The target is an EthD domain-containing protein from Burkholderiales.

Target sequence: MTYTLKIFDSDDASPEQHRQAETRFRQALDESLGDAELVLPIRQAYRRIVATYGESPDPDSLTDAERAVFDQWQAAELAAVTAAFGPNRYMGDAMYEIGE

Starting minibinder sequence: MILAEKETEDRRIVIANSGKKIYAKIFYKEGDKLYPVSFFELADLIGKDENLSPEEANKIIEENEEKFRKRYEYAKELWKKYEAKR

Modelled complex:
Amino acid sequence: MTYTLKIFDSDDASPEQHRQAETRFRQALDESLGDAELVLPIRQAYRRIVATYGESPDPDSLTDAERAVFDQWQAAELAAVTAAFGPNRYMGDAMYEIGE
Amino acid sequence: MILAEKETEDRRIVIANSGKKIYAKIFYKEGDKLYPVSFFELADLIGKDENLSPEEANKIIEENEEKFRKRYEYAKELWKKYEAKR
Repeated sequence: MTYTLKIFDSDDASPEQHRQAETRFRQALDESLGDAELVLPIRQAYRRIVATYGESPDPDSLTDAERAVFDQWQAAELAAVTAAFGPNRYMGDAMYEIGE
Repeated sequence: MILAEKETEDRRIVIANSGKKIYAKIFYKEGDKLYPVSFFELADLIGKDENLSPEEANKIIEENEEKFRKRYEYAKELWKKYEAKR
């Protein structure tokens, strides 16, 4: 099972820029996690950690296993958004959604 | 749509609404340069995912300054690890 991806690019983005952002996002995210099939399970584990500790888990207070998942998702997400939008458009209102 | 921005000596925080979710973005400042270090759903930090006005978003940044600072510090250290591997 892979994941669905929706890119909300800036109003200035052409259809081709939108497609390129989506392609770069997927490539970076899949490579960062090692397999596209891992995206949803790892994101869900990350979301479960956030839910378990309330609003703002202190990364230094997580167990080793929890910290590894937290780091893994955060690094992969940052790599993906950077690949998709670059620093300039990421500073604006460009966004994404991941789903099943 | 950007709802709120706050910039300090070492970071910039942006809260933006995608129409369905509200996101926070955190940038590391080094001189004139801004480096994106964190991007997350605002609800992950404060437990809310309802629509926010610009006034409410500004209040959230001010009232949760320590939470944003801790997330920024964590994110900057993680970001540095990626830069060191390049």

All structures and binding effects described here were predicted by computer, not measured.

## Variant 1

The first binder edits were p.Lys20Tyr, p.Lys25Tyr and p.Ser38Leu. Lys20 sat near the target's like-charged Lys6, Lys25 hydrogen-bonded to the target backbone at Tyr90, Gly92 and Ala94, and Ser38's backbone bonded to Tyr90.

Together they were predicted to impair binding severely, and no reliable complex emerged. Tyrosine probably could not replace lysine's amino group, which can serve several backbone carbonyls at once.

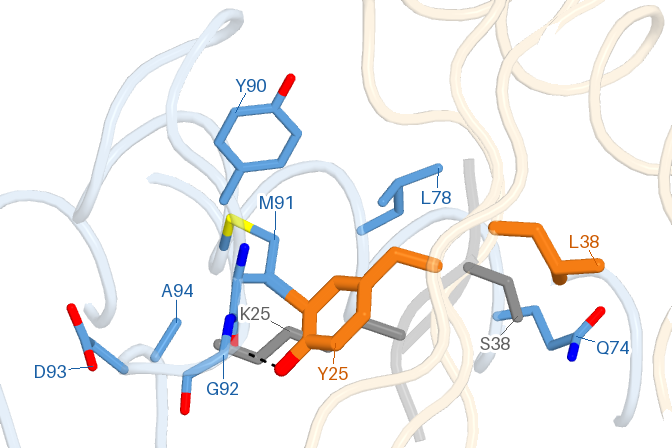
Binder edits p.Lys25Tyr and p.Ser38Leu (old side chains gray, new orange), with target residues including Tyr90, Gly92 and Ala94 in blue. The close-ups each come from a single predicted structure, whose polar contacts are dashed; the text goes by what most predictions agree on, which may be fewer bonds.

## Variant 2

Next came p.Glu41Thr and p.Leu45Phe. The binder's Glu41 formed salt bridges with target Arg43 and Arg47, while its loop residue Leu45 grazed target Glu55 and Ser56.

The pair was predicted to improve binding and became the running best. The contacts did not explain why: Thr41 had no steady partner, Phe45 remained peripheral, and several contacts with target Tyr90 vanished.

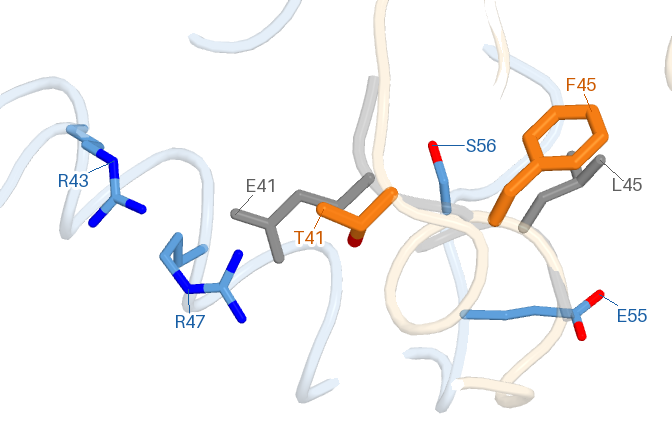
Edits p.Leu45Phe and p.Glu41Thr, with target Arg43, Arg47, Glu55 and Ser56.

## Variant 3

Here p.Phe45Trp enlarged the ring beside target Glu55 and Ser56, and p.Arg71Gly removed a helix side chain that hydrogen-bonded to Ser56.

Predicted binding was greatly impaired, leaving the binder's placement uncertain. The lost bond, a looser helix or a crowded loop could each have contributed.

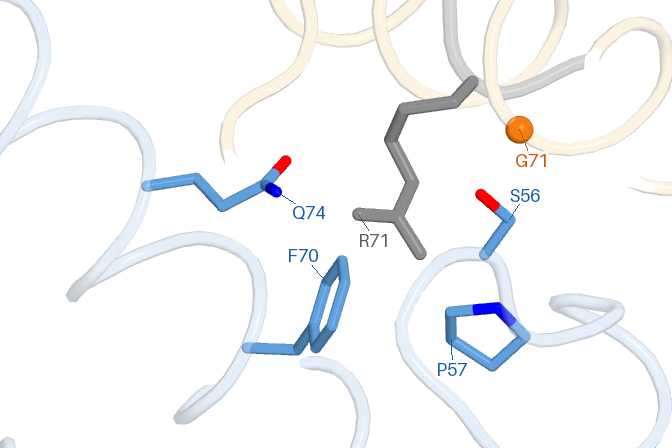
Edit p.Arg71Gly, with target Ser56, Pro57, Phe70 and Gln74.

## Variant 4

A lone edit, p.Thr41Glu, restored glutamate on the binder's fourth strand, where threonine made no lasting contact.

It was predicted to improve binding and was carried forward. The salt bridges to target Arg43 and Arg47 returned, suggesting that charge pairing drove the gain. This running best differed from the start only by Phe45, so that residue also helped in this background.

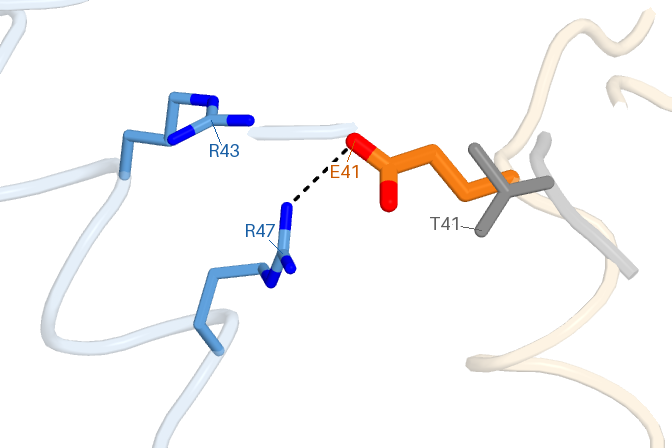
Edit p.Thr41Glu, with target Arg43 and Arg47.

## Variant 5

This variant combined p.Ser18Ile and p.Phe45Ser. The binder's Ser18 rested against target Met95, and Phe45 now shared a backbone hydrogen bond with target Ser56.

The edits were predicted to impair binding sharply. No dependable arrangement was found, perhaps because branched isoleucine crowded a snug site or serine changed the loop's shape.

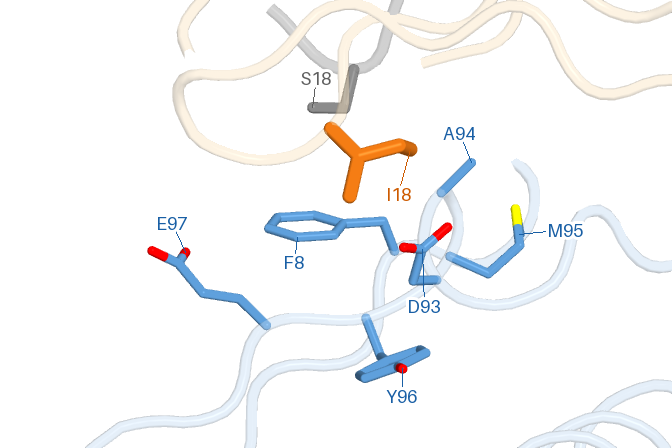
Edit p.Ser18Ile, with target Phe8 and Asp93 through Glu97.

## Variant 6

Three edits arrived together: p.Ile2Lys, p.Lys21Thr and p.Leu78Phe. On the binder, Ile2 touched target Gly92, Lys21 lay near the like-charged target Arg43 and Arg47, and Leu78 met target Gln74 and Ala75.

Modelled binding was heavily impaired, with no clear docking position. Any relief of repulsion may have been outweighed by a new charge or bulky ring at a packing site.

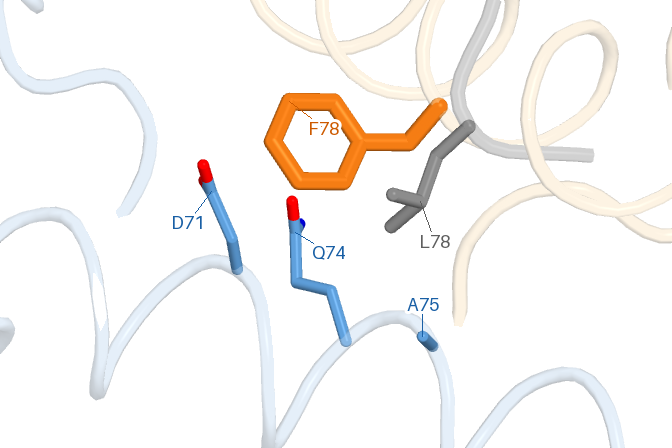
Edit p.Leu78Phe, with target Asp71, Gln74 and Ala75.

## Variant 7

The edits p.Glu41Asp and p.Asp44Gly changed two binder acids. Both paired with target Arg47; Glu41 also reached target Arg43, and Asp44 contacted target Val50 and Ser56.

They were predicted to impair binding substantially. Both new residues merely brushed target Glu55, so shortening one acid and removing the other probably cost the binder its hold on the arginines.

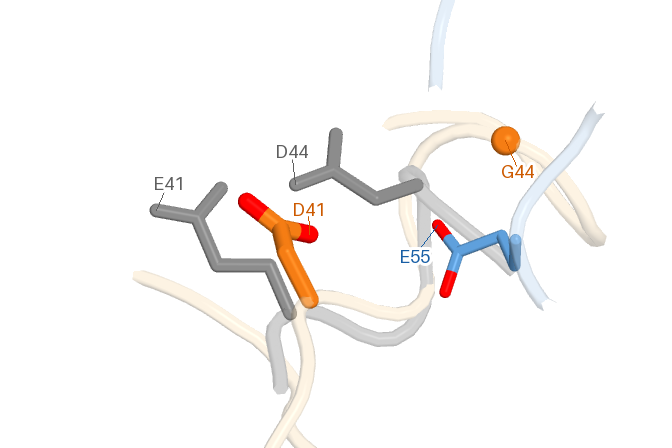
Edits p.Asp44Gly and p.Glu41Asp near target Glu55, with the old binder overlaid on the new pose.

## Variant 8

With p.Lys25Ile and p.Tyr82His, the binder gave up a lysine bonded to the backbone of target Gly92 and Ala94, and a tyrosine lying against target Ala79.

The prediction was badly impaired binding and an unresolved complex. Isoleucine's side chain cannot donate hydrogen bonds, a plausible cause, though histidine's share was not isolated.

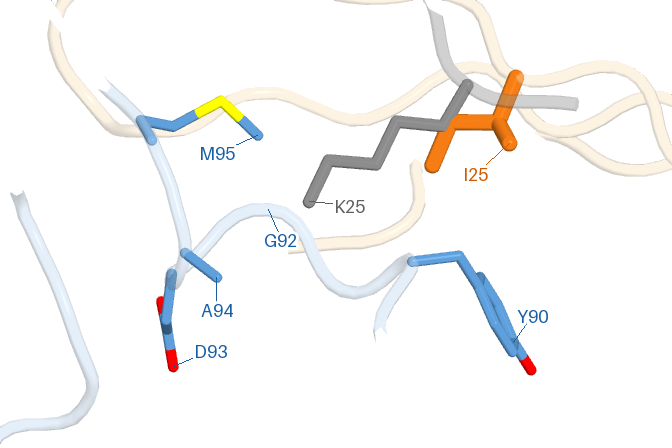
Edit p.Lys25Ile, with target Tyr90, Gly92 and Ala94.

## Variant 9

The next pair was p.Met1Leu and p.Lys20Gln. Binder Met1 skimmed target Asp93, while Lys20, although near target Lys6, now formed a salt bridge with target Glu97.

These edits were predicted to impair binding greatly. Leu1 had no stable contact, and Gln20 still touched Glu97 but could not pair charges with it. That attraction may have mattered more than the nearby repulsion.

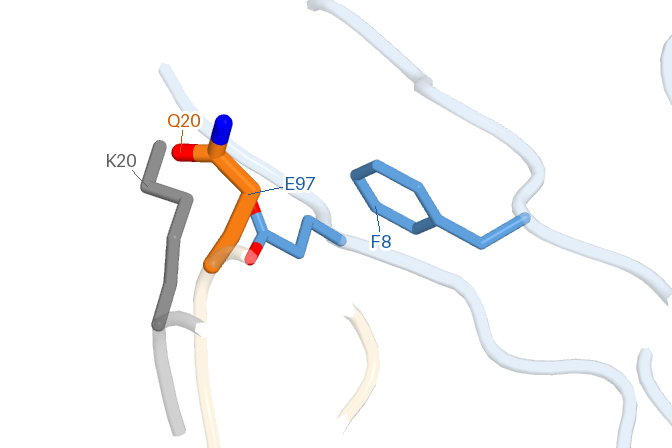
Edit p.Lys20Gln, with target Phe8 and Glu97.

## Variant 10

Here p.Phe45Leu accompanied p.Tyr74Lys. Binder Phe45 bonded through its backbone to target Ser56. Tyr74, on the binder helix, nestled among target Pro59, Arg67, Phe70 and Gln74 and hydrogen-bonded to Asp71.

Computed binding was severely impaired. The binder shifted, and neither new residue held a contact. Flexible lysine was probably a poor substitute for a broad ring tipped with a hydroxyl.

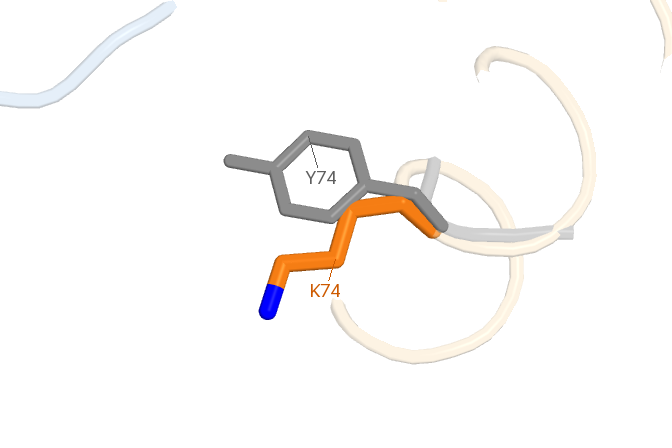
Edit p.Tyr74Lys, with the old binder overlaid on the new pose and no target residue close enough to draw.

## Variant 11

The edits p.Ala16Phe and p.Phe27Tyr enlarged two binder strand residues. Ala16 lightly touched target Met95, and Phe27 pressed against target Met91.

They were predicted to impair binding strongly, and no convincing complex formed. The sheet may have lacked room for an extra ring, or the hydroxyl may have suited methionine poorly.

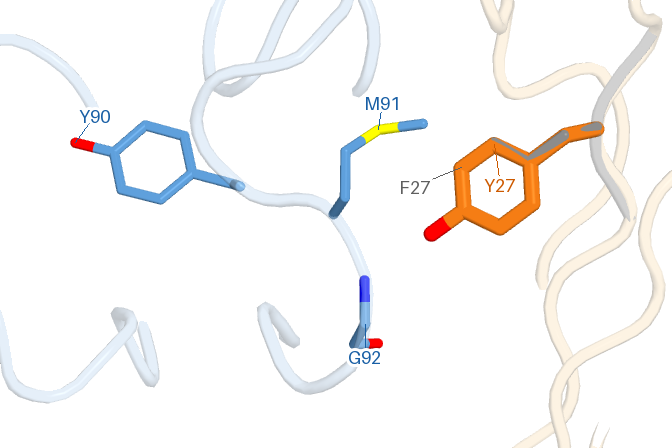
Edit p.Phe27Tyr overlaid on the earlier pose, with target Tyr90, Met91 and Gly92.

## Variant 12

This variant carried p.Asn17Phe and p.Phe39Leu. Binder Asn17 only grazed target Met95, whereas Phe39 lay against target Val81, Met95 and Tyr96.

A large impairment of binding was predicted, without a settled orientation. Leucine may have underfilled that hydrophobic patch, although the added ring at 17 could also have been responsible.

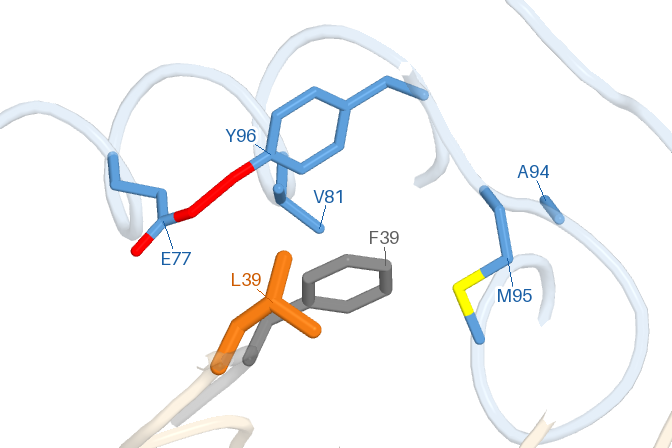
Edit p.Phe39Leu, with target Val81, Met95 and Tyr96.

## Variant 13

Neighbours on the binder's third strand changed through p.Lys25Arg and p.Phe27Leu. Lys25 bonded to the backbone of target Gly92 and Ala94, and Phe27 covered target Met91.

Predicted binding was drastically impaired, and the binder could not be placed reliably. Positive charge was preserved, so lysine's geometry, the aromatic ring or both seemed important.

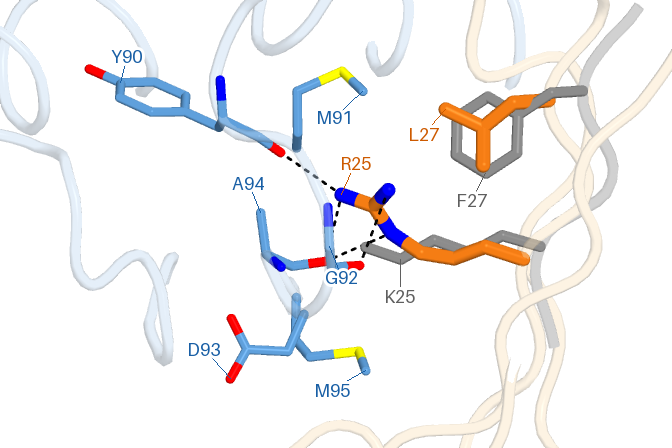
Edits p.Lys25Arg and p.Phe27Leu, with target Tyr90 through Met95.

## Variant 14

The edits were p.Leu34Asn, p.Val37Leu and p.Phe45Leu. Binder Leu34 touched target Met91, Val37 skimmed target Leu78, and Phe45 shared its backbone bond with target Ser56.

The trio was predicted to improve binding and became the running best. Asn34 kept the Met91 contact and added hydrogen bonds to target Asn88, while binder Asp32 and Lys33 engaged target Asn88 and Pro87. Both new leucines made only glancing contacts, so the bonds to this target loop were the likeliest benefit, offsetting losses such as the salt bridge to target Arg43.

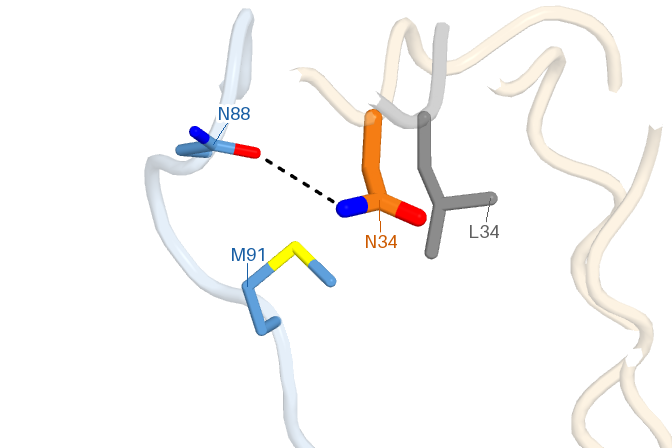
Edit p.Leu34Asn, with target Asn88 and Met91.

## Variant 15

On the binder helix, p.Tyr74Lys was paired with p.Trp79Tyr. Tyr74 contacted target Pro59, Phe70, Asp71 and Gln74, and Trp79 leaned on target Leu78.

The combination was predicted to impair binding severely and gave no trustworthy structure. As in variant 10, losing the ring at 74 was a likely cause, though it was never tested alone.

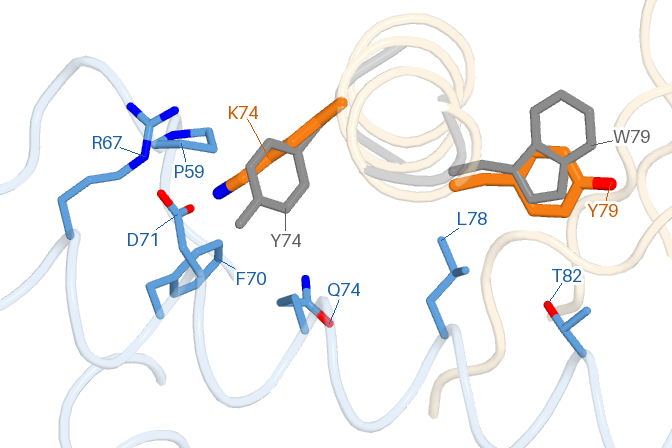
Edits p.Tyr74Lys and p.Trp79Tyr overlaid on the earlier pose, with target Pro59, Phe70, Asp71 and Leu78.

## Variant 16

Two binder side chains shrank through p.Ile46Ala and p.Ala75Gly. Ile46 had brushed target Glu55, and Ala75 target Leu78.

Predicted binding improved, and both edits were kept. Neither new residue gained a contact, but binder Ile2 met target Met91, Ala16 and Ser18 reached target Gly92, and Asp44 lost its salt bridge to target Arg47. Trimming may have let the binder settle differently.

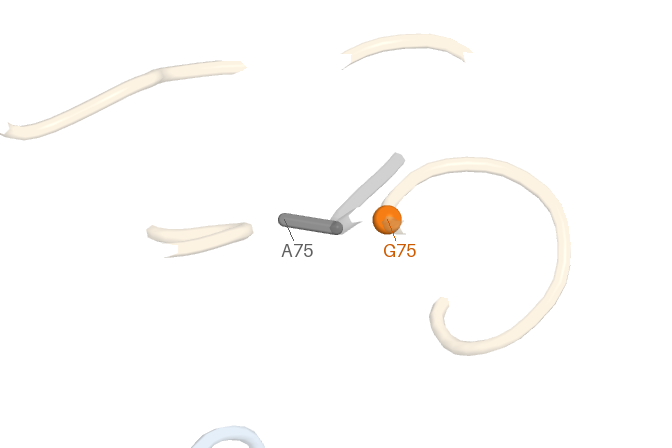
Edit p.Ala75Gly, with no target residue near enough to show.

## Variant 17

The edits p.Gly19Leu and p.Asp44His fell in binder loops. Gly19 grazed target Asp93, and Asp44 hydrogen-bonded to the backbone of target Glu55.

They were predicted to impair binding greatly, leaving the interface undefined. Leucine may have strained a turn suited to glycine, or histidine may have disrupted the bond.

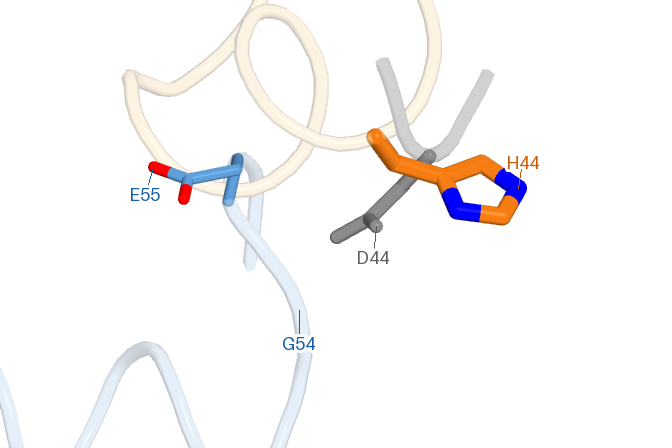
Edit p.Asp44His overlaid on the earlier pose, with target Gly54 and Glu55.

## What the predictions favored

Variant 16 was the overall best, with predicted binding far better than the start. Its net edits were p.Leu34Asn, p.Val37Leu, p.Ile46Ala and p.Ala75Gly.

Final sequence: MILAEKETEDRRIVIANSGKKIYAKIFYKEGDKNYPLSFFELADLAGKDENLSPEEANKIIEENEEKFRKRYEYGKELWKKYEAKR

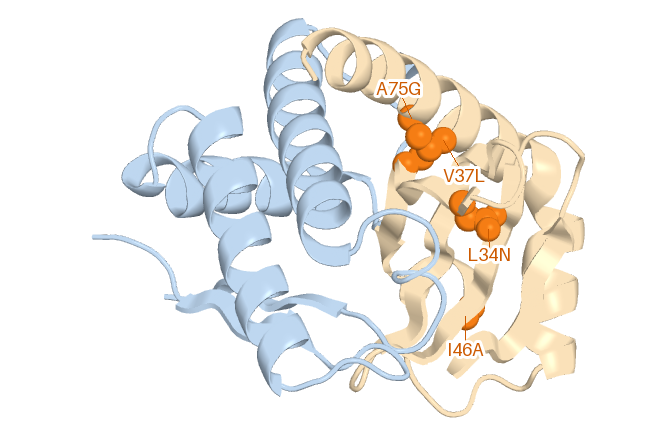
The final complex, with the target pale blue, the binder pale orange and side chains differing from the start as orange spheres.

Against the target stretch from Pro87 to Met95, the predictions favored a binder sheet with lysine at 25 to bond to the backbone, phenylalanines at 27 and 39 for hydrophobic packing, asparagine at 34 for hydrogen bonding, and small residues at 16 and 18. Against the target helix, they favored binder Tyr74, supported by Leu78, Trp79 and Tyr82. Most edits came in groups, so these assignments remained inferences.

Binder Glu41 beat threonine when it could reach the target's arginines, although those salt bridges were absent from the final model. Position 45 accommodated phenylalanine or leucine. The changes to avoid, by these predictions, were adding large rings to the sheet, shrinking the central aromatics, and replacing the binder's Lys20, Lys25 or Asp44.